# Mutational analysis of a nanobody against dihydroneopterin aldolase

The target was dihydroneopterin aldolase from a Chitinophagaceae bacterium, and the binder was a nanobody.

Target sequence: MITIHLHNVLFYAYHGIHEEEKVLGNEYELSADIQFHEENEVIHSIQQTIDYVEIYNIIQKRMEVPSPLLETIIMDIGNSITKKYDNIRSISIHLKKNHPPVIGLQGSVGVSWQKQF

Starting nanobody sequence: QVQLVESGGGLVQAGGSLRLSCAASGRTLRHYTVGWFRQAPGKEREIVGAIGGIRDTTYYADSVRGRVTISRDYAQNTVYLQMNSLKPEDTAVYYCAARLIAFGFEVDDEKLYLYWGQGTQVTVSS

Predicted structure:
């Protein structure tokens, strides 16, 4: 069983329901763990694994599209990844907004999405 | 969406200098990582360098280190590639590209760049 790890991937994007968020944007952080069963004793080619570059591109293409809710974004990302790769055994994604739109607040808010197959 | 247009290419003699421009429209490049790539005839496209983040952190490929400088003009929404001491092997089509992913992570991997210009030809004669 092989797990692909994406850790602390940073994006700047314009998601959210508040006008300040849509104008000024925010920093978002995504992490994901994607597990698949290898069919070979040793993987030697990109076709034998899940291409993490393609995973990053799925994520950043979705992050480019402003949306009101983090839930929508993370569900779209998860669905797109699992549609692309039908050999995934488990997937876990965490998405957070690093500076929620409360002036002076030093915290983050986020959502998680996971599935097992 | 971001549209990128390169300019400033042309014919230059070896040892000369040239400044390329990458003008953006649609969105500000402020929060994007912008890379300069080049493709010589019959060769794979390769990174020249990149600039990203609020602090304009830069990366340069070993083949051009010390001869190029990348800078950004936020008011004009433009990224520049200054090339000095040009050599015939610098002859290529030069592309600017932008990605949403922050600076540093595999900045030289062209597959991670979402937006690309049409390219500008640089020809260095001996």
């Amino acid at each position: 069983m092989i797990t692909i790890h994406l850790h602390n991937v940073l994006f700047y994007a314009y998601h959210g329901i508040h006008e300040e968020e849509k104008v000024l944007g925010n920093e978002y952080e995504l992490s994901a763990d994607i597990q698949f069963h290898e069919e070979n004793e040793v993987i030697h080619s990109i076709q034998q694994t899940i291409d993490y570059v393609e995973i990053y591109n799925i994520i950043q293409k979705r992050m480019e599209v402003p949306s009101p809710l983090l839930e929508t974004i993370i569900m779209d990302i998860g669905n797109s990844i699992t549609k692309k790769y039908d050999n995934i055994r488990s997937i876990s994604i965490h998405l957070k907004k690093n500076h929620p739109p409360v002036i002076g607040l030093q915290g983050s808010v986020g959502v998680s999405w996971q599935k097992q197959f | 969406q971001v549209q990128l247009v390169e300019s400033g290419g042309g014919l230059v003699q070896a040892g000369g200098s040239l400044r390329l421009s990458c003008a953006a429209s649609g969105r500000t490049l402020r929060h994007y990582t912008v890379g300069w790539f080049r493709q010589a005839p019959g060769k794979e496209r390769e990174i020249v360098g990149a600039i990203g983040g609020i602090r304009d952190t830069t990366y340069y490929a070993d083949s051009v280190r010390g001869r190029v400088t990348i800078s950004r003009d936020y008011a004009q929404n433009t990224v520049y590639l200054q090339m000095n001491s040009l050599k015939p092997e610098d002859t290529a089509v030069y592309y600017c590209a932008a990605r949403l992913i922050a600076f540093g992570f595999e900045v030289d991997d062209e597959k991670l760049y979402l937006y690309w210009g049409q390219g500008t030809q640089v020809t260095v004669s001996s």

Every structure and every binding outcome described here was computed; none was measured.

## 1. T57->R

The first mutation lay in CDR2 of the nanobody, at residue 57 (both chains are numbered sequentially as shown). T57 made no steady contact with the target, so the mutation exchanged a small polar side chain for a long, positively charged one outside the contact surface.

The T57->R mutant was predicted to bind the target about as well as the template, which was therefore kept. R57 made no steady contact either. A side chain that does not meet the target would be expected to matter little, which is consistent with this result.

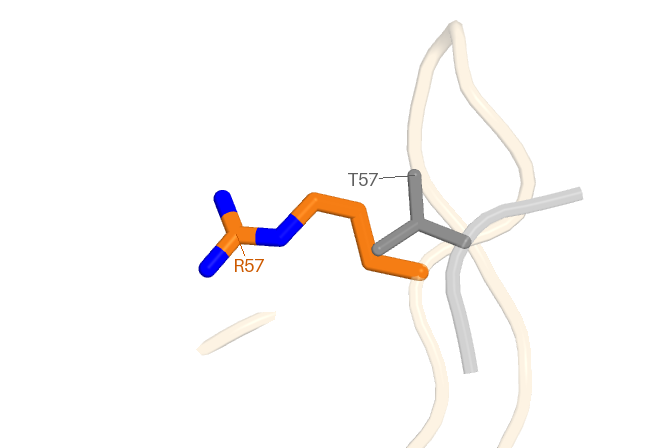
Close-up of T57->R, with the old side chain in gray and the new one in orange; no target residue (these would be blue) is close enough to be drawn. Throughout, dashed lines are the polar contacts of just the one model drawn; only those that persist from model to model count as bonds in the text.

## 2. L112->A/L114->A

Both mutations fell in CDR3. L112 packed against V53 and Y56 of the target, and its backbone hydrogen-bonded to Q60. L114 lay against Q60 and K61. Alanine shortened both side chains while keeping them nonpolar.

In the predictions, L112->A/L114->A in the binder weakened binding to the target, and the template was retained. The mutant's pose was not predicted reliably, so its contacts cannot be described. The likely cause is the loss of nonpolar bulk, although the pair does not show which leucine mattered more.

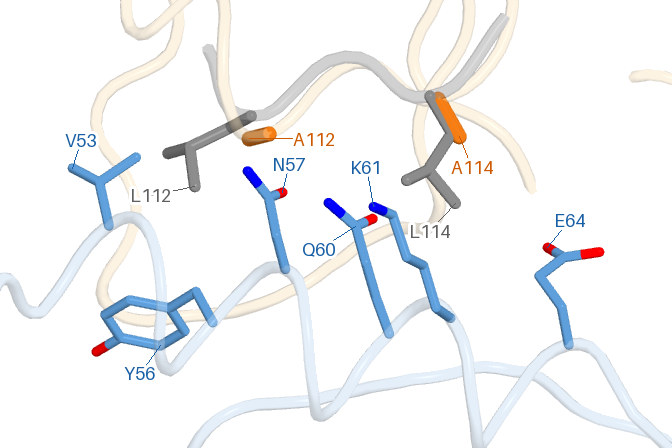
Close-up of L112->A/L114->A, laid onto the pose of the earlier design, with target residues V53, Y56, N57, Q60, K61 and E64.

## 3. E106->T/L114->E

E106, in CDR3, hydrogen-bonded to Y52 of the target and packed against it. L114 again lay on Q60 and K61. The mutations removed a negative charge at position 106 and introduced one at position 114.

Carrying E106->T/L114->E, the binder was predicted to form a weaker interaction with the target than the template did, and the template stood. No dependable pose was obtained for the mutant. One possible reason is that E114 brought a negative charge into a region that includes the target's own E64, but the contribution of E106->T could not be separated.

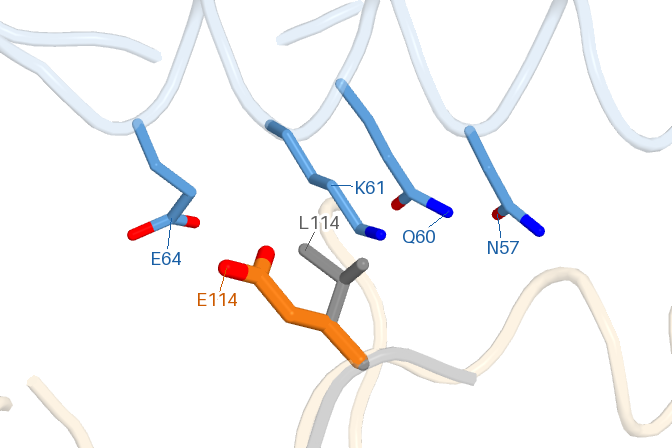
Close-up of L114->E, laid onto the pose of the earlier design, with target residues N57, Q60, K61 and E64.

## 4. L100->Y/E106->K

L100, in CDR3, packed against F11, M63 and E64 of the target, while its backbone hydrogen-bonded to Q60. E106 still contacted Y52 through a hydrogen bond and packing. The mutations placed a bulky aromatic residue at position 100 and reversed the charge at position 106.

The L100->Y/E106->K mutant was predicted to bind less avidly than the template, which remained in place. Its pose was too uncertain for new contacts to be assigned. The larger tyrosine may have fitted poorly where leucine had been, but the charge reversal could equally have contributed.

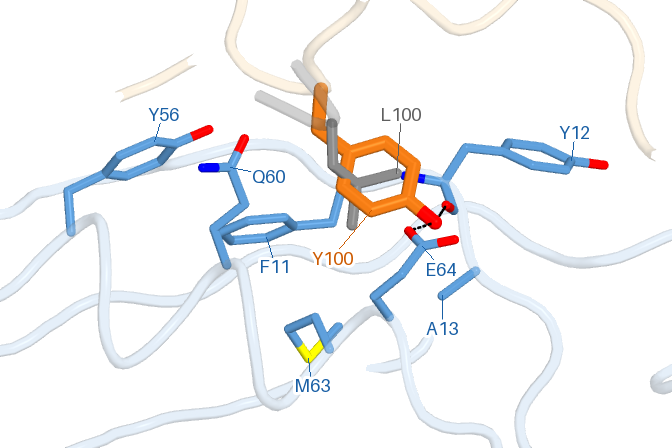
Close-up of L100->Y, with target residues F11, Y12, A13, Y56, Q60, M63 and E64.

## 5. F105->Y/D109->N

F105, in CDR3, packed against Y52 and Y56 of the target. D109, further along the same loop, made only marginal contact with V53. The first mutation added a hydroxyl group to an aromatic ring; the second replaced a charged side chain with a neutral one of similar size.

The modelled effect of F105->Y/D109->N in the binder was stronger binding to the target, and this mutant became the new template. The side chain of Y105 hydrogen-bonded to the backbone of N8 and packed against N8 and V9, while I101 gained packing on F11. N109 remained marginal. The added hydroxyl plausibly helped by allowing the new hydrogen bond, but the mutations were not tested apart.

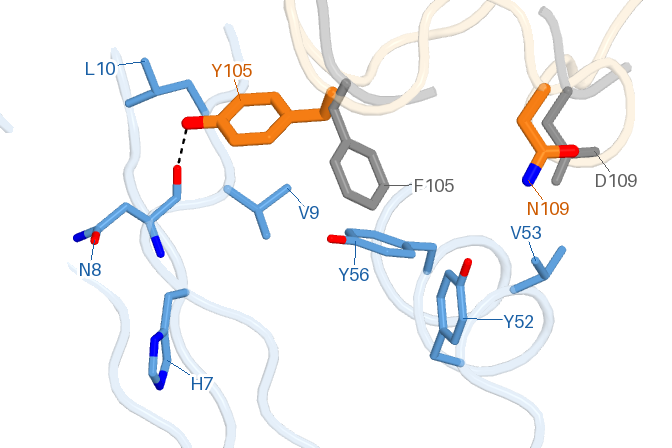
Close-up of F105->Y/D109->N, with target residues H7, N8, V9, L10, Y52, V53 and Y56.

## 6. Y105->L/Y115->N

Y105 now contacted N8 and V9 of the target, including the hydrogen bond to the backbone of N8. Y115, near the end of CDR3, hydrogen-bonded to E64 and packed against it. Both mutations removed an aromatic ring.

Carrying Y105->L/Y115->N, the binder was predicted to interact with the target far more weakly than the template, which was retained. The model gave no trustworthy pose. Loss of the two rings and their hydroxyl groups is a reasonable explanation, with the share of each unresolved.

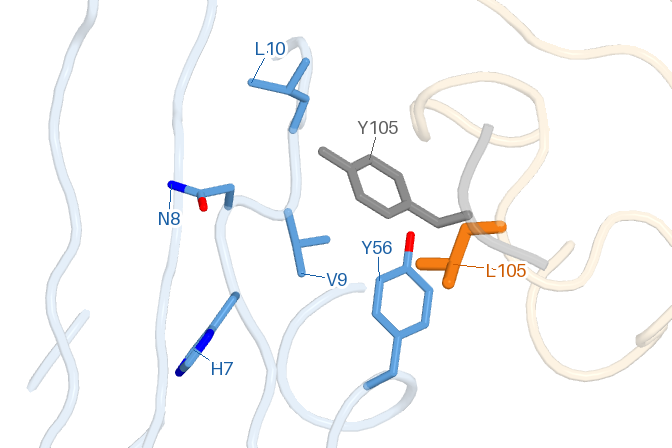
Close-up of Y105->L, with target residues H7, N8, V9, L10 and Y56.

## 7. A102->I/L112->Y

A102, in CDR3, packed against L10 of the target and shared a backbone-to-backbone hydrogen bond with it. L112 packed on V53 and Y56, with its backbone bonded to Q60. Both mutations increased side-chain size, and the second also added an aromatic ring and a hydroxyl group.

The A102->I/L112->Y mutant was predicted to bind the target much less avidly than the template, so the latter was kept. The mutant's placement was unreliable. The added bulk may have been difficult to accommodate, but the pair leaves open at which position.

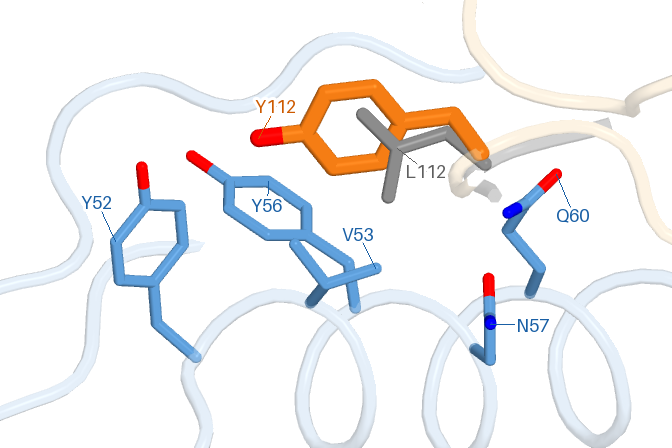
Close-up of L112->Y, with target residues Y52, V53, Y56, N57 and Q60.

## 8. T57->R/L100->N

T57 still lacked a steady target contact. L100 packed against F11, M63 and E64, with its backbone hydrogen-bonded to Q60. The second mutation replaced a nonpolar side chain with a polar, uncharged one.

Computed for T57->R/L100->N in the binder was a strengthening of binding to the target, and the mutant became the new template. R57 again made no steady contact. The side chain of N100 hydrogen-bonded to the backbone of Y12, and N100 also bonded to E64; it packed on F11 and Q60, and its backbone bond to Q60 persisted. R27 gained packing on Y14, I101 on L10 and Y105 on Y52. In exchange, I101 lost Y56 and Q60, and A102 lost its backbone bond to L10. The polar side chain of N100 probably accounted for much of the gain, since T57->R alone had been neutral, albeit in an earlier template.

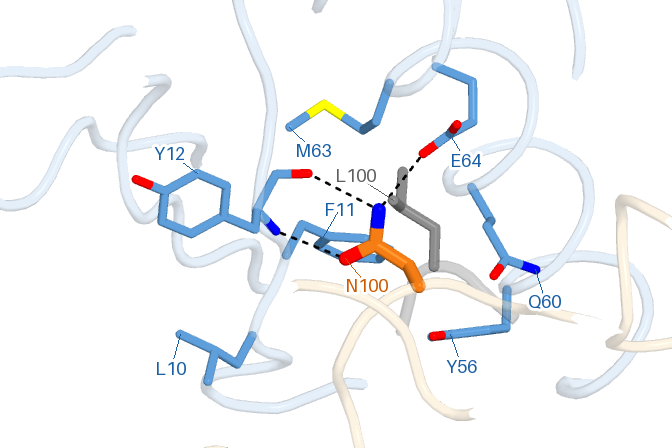
Close-up of L100->N, with target residues L10, F11, Y12, Y56, Q60, M63 and E64.

## 9. N109->F

N109 had only a marginal contact with V53 of the target. This single mutation replaced its small polar side chain with a large aromatic one.

Carrying N109->F, the binder was predicted to form a far weaker interaction with the target than the template did, and the template was unchanged. No secure pose emerged. The contacts do not explain the size of the loss; the much greater bulk of phenylalanine may have disturbed the loop.

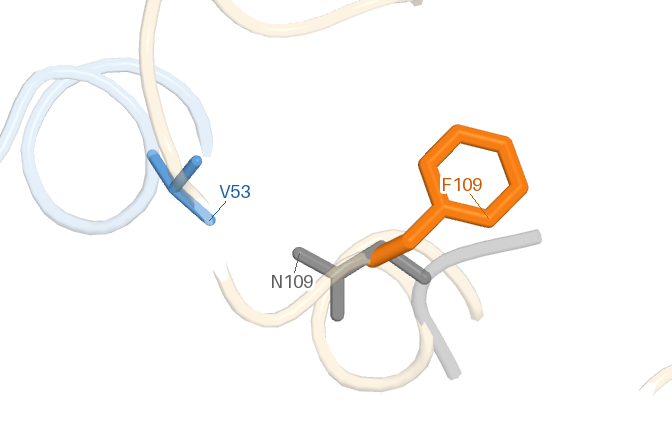
Close-up of N109->F, laid onto the pose of the earlier design, with target residue V53.

## 10. R99->K/L114->G

R99, at the start of CDR3, came only marginally near Y56 and Q60 of the target. L114 now packed against Q60, K61 and E64. The first mutation preserved positive charge, whereas the second removed the side chain altogether.

The R99->K/L114->G mutant was predicted to bind far less avidly than the template, which was carried on. Its contacts could not be assigned with any certainty. The missing leucine side chain offers a simple explanation, but a contribution from R99->K cannot be excluded.

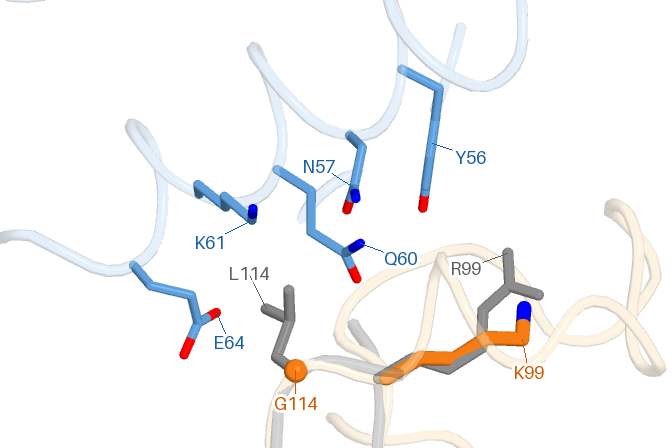
Close-up of R99->K/L114->G, laid onto the pose of the earlier design, with target residues Y56, N57, Q60, K61 and E64.

## 11. L112->F/L114->Y

L112 packed against V53, Y56 and N57 of the target, with its backbone bonded to Q60, and L114 covered Q60, K61 and E64. Both leucines were replaced by aromatic residues.

L112->F/L114->Y in the binder was predicted to weaken binding to the target, and the template was retained. F112 packed on Y52, V53 and Y56 and kept the backbone bond to Q60, while Y114 packed on K61 and E64. K111 gained packing on V53, but I101 lost L10 and Y105 lost Y52. The larger rings may have displaced neighbouring contacts, so that local packing came at a cost elsewhere.

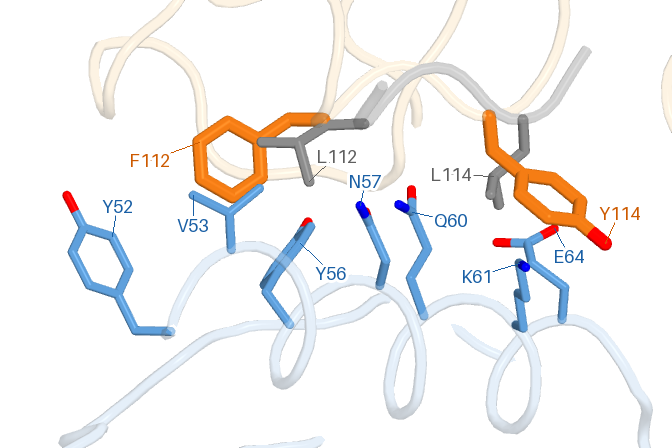
Close-up of L112->F/L114->Y, with target residues Y52, V53, Y56, N57, Q60, K61 and E64.

## 12. Y115->K

Y115 hydrogen-bonded to E64 of the target and packed against it. The mutation, made alone, replaced the aromatic side chain with a flexible, positively charged one, opposite in charge to E64.

The Y115->K mutant was predicted to bind the target less avidly than the template, which stayed in place. K115 made no steady contact, and R27 lost both its salt bridge with E64 and its hydrogen bond to the backbone of E64. A second positive charge near R27 may have been unfavourable; in any case, opposite charge did not substitute for the tyrosine.

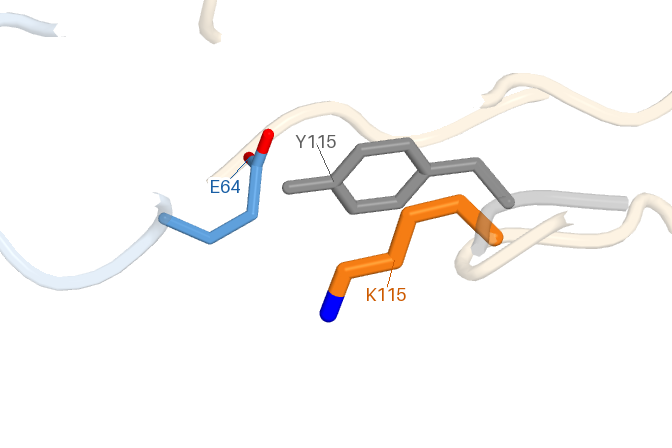
Close-up of Y115->K, with target residue E64.

## 13. Y105->F

In the current template, Y105 packed against Y52 and Y56 of the target. The mutation removed only its hydroxyl group, restoring the residue of the starting nanobody in a loop that had since changed.

The Y105->F mutation in the binder was predicted to strengthen binding to the target, and the mutant became the new template. F105 packed on Y52, V53 and Y56, although E106 lost its hydrogen bond to Y52. A fully nonpolar ring probably suited this largely aromatic and nonpolar surface, particularly as the hydroxyl group no longer had a listed hydrogen bond.

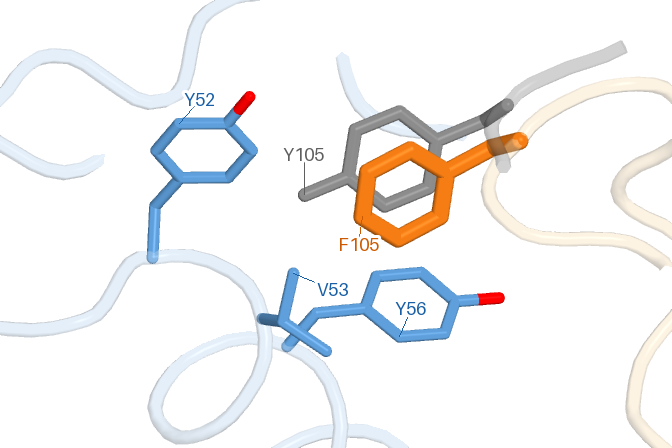
Close-up of Y105->F, with target residues Y52, V53 and Y56.

## 14. I101->V/Y115->H

I101, in CDR3, packed against L10 and F11 of the target, and Y115 held E64 by a hydrogen bond and packing. Valine is slightly smaller than isoleucine; histidine is a smaller aromatic residue than tyrosine.

Carrying I101->V/Y115->H, the binder was predicted to interact less strongly with the target than the template did, and the template was kept. V101 retained only a slight contact with Y12, whereas H115 preserved both the hydrogen bond and the packing on E64. R27 lost its salt bridge with E64, and N100 its hydrogen bond to the same residue. The smaller nonpolar side chain of valine may explain the weaker packing, but the pair was not separated.

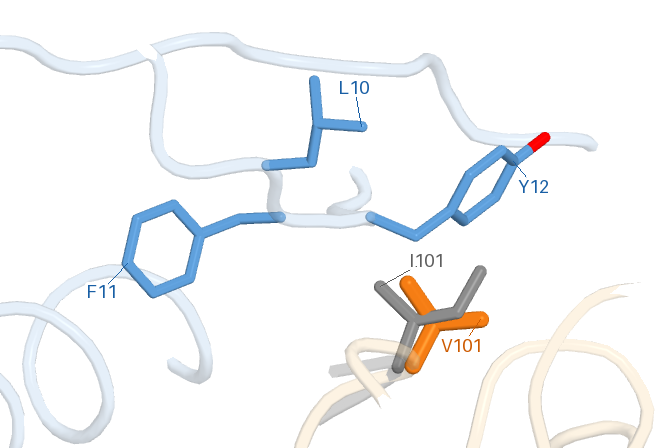
Close-up of I101->V, with target residues L10, F11 and Y12.

## 15. A102->L

A102 now made only a marginal contact with Y56 of the target. This single mutation extended a small nonpolar side chain into a larger one.

The A102->L mutant was predicted to bind the target more avidly than the template, and it became the new template. L102 packed on Y56, and I101 gained packing on Y12. The additional nonpolar surface against an aromatic residue is the likely reason.

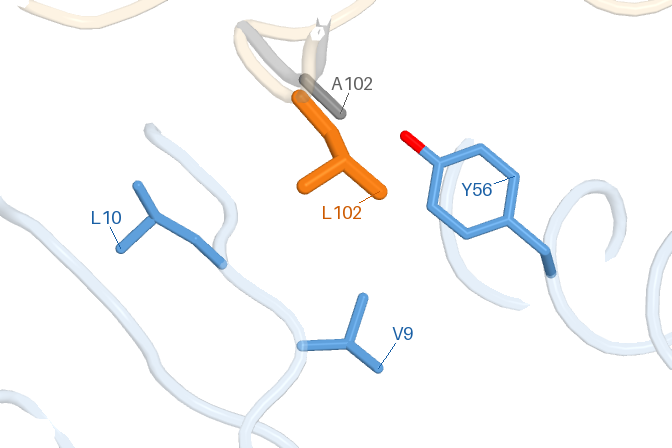
Close-up of A102->L, with target residues V9, L10 and Y56.

## 16. Y32->M/E106->R

Y32, in CDR1, hydrogen-bonded to E64 of the target and packed against it. E106 packed on V53. The mutations replaced a polar aromatic residue with a flexible nonpolar one and reversed the charge at position 106.

Y32->M/E106->R in the binder was predicted to weaken binding to the target severely, and the template was retained. M32 made no steady contact, and R27 lost its hydrogen bond to the backbone of E64, although R106 hydrogen-bonded to Y52. Methionine could not replace the tyrosine's hydrogen bond to E64, which probably contributed; the part played by E106->R remains unknown.

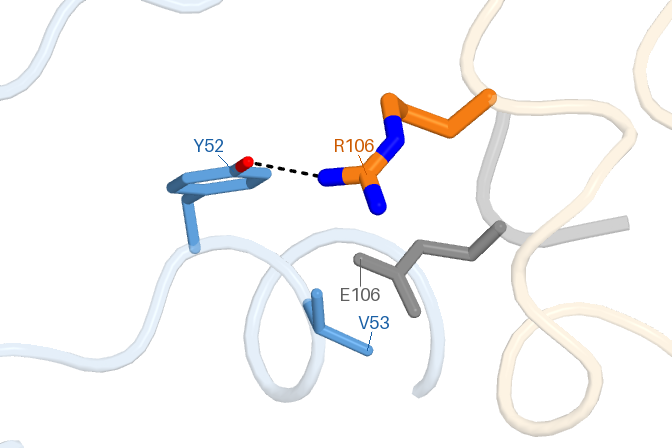
Close-up of E106->R, with target residues Y52 and V53.

## The final nanobody

The best design was the A102->L mutant from the fifteenth trial. It differed from the starting nanobody by T57->R, L100->N, A102->L and D109->N, with F105 restored, and was predicted to bind far more strongly than the start.

Final nanobody sequence: QVQLVESGGGLVQAGGSLRLSCAASGRTLRHYTVGWFRQAPGKEREIVGAIGGIRDRTYYADSVRGRVTISRDYAQNTVYLQMNSLKPEDTAVYYCAARNILFGFEVDNEKLYLYWGQGTQVTVSS

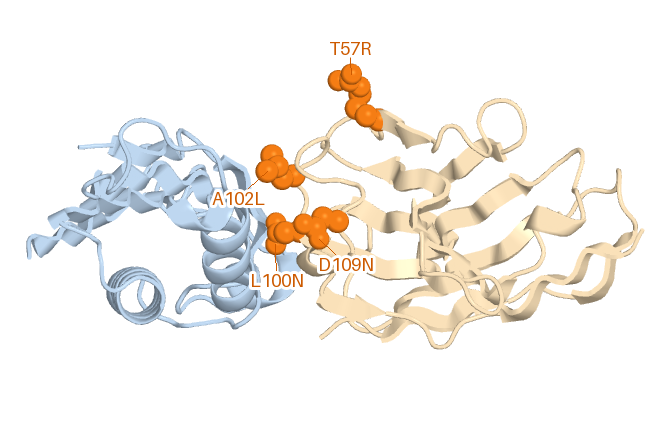
The whole final complex, with the target in pale blue, the binder in pale orange and the side chains that differ from the start shown as orange spheres.

## What this target wants from a binder

The predictions favoured a binder that surrounded E64 of the target with complementary polar groups and covered the neighbouring nonpolar and aromatic surface with CDR3. At E64, R27 supplied positive charge, while Y32 and Y115 supplied hydrogen bonds and packing. Lysine at 115 was unfavourable on its own; asparagine and histidine there, and methionine at 32, were tested only alongside other mutations, and all of those mutants fared worse.

Position 100 favoured asparagine, which reached the backbone of Y12 as well as E64. Position 101 appeared to need a nonpolar side chain of isoleucine's size against L10, F11 and Y12, though valine was tried only in a pair. Leucine suited position 102, against Y56; isoleucine failed there only in combination with L112->Y. At 105 an aromatic ring was favoured, with phenylalanine preferred over tyrosine in the later template, against Y52, V53 and Y56.

Leucines at 112 and 114 were best left alone: every mutant that altered either was predicted to be weaker, although each carried a second mutation. The same caution applies to E106. Position 109 tolerated asparagine but not phenylalanine, and position 57 offered little to gain. Overall, the predictions advise against trimming the nonpolar contacts of CDR3, crowding its loop with large rings, or relying on charge alone to replace a tyrosine at E64.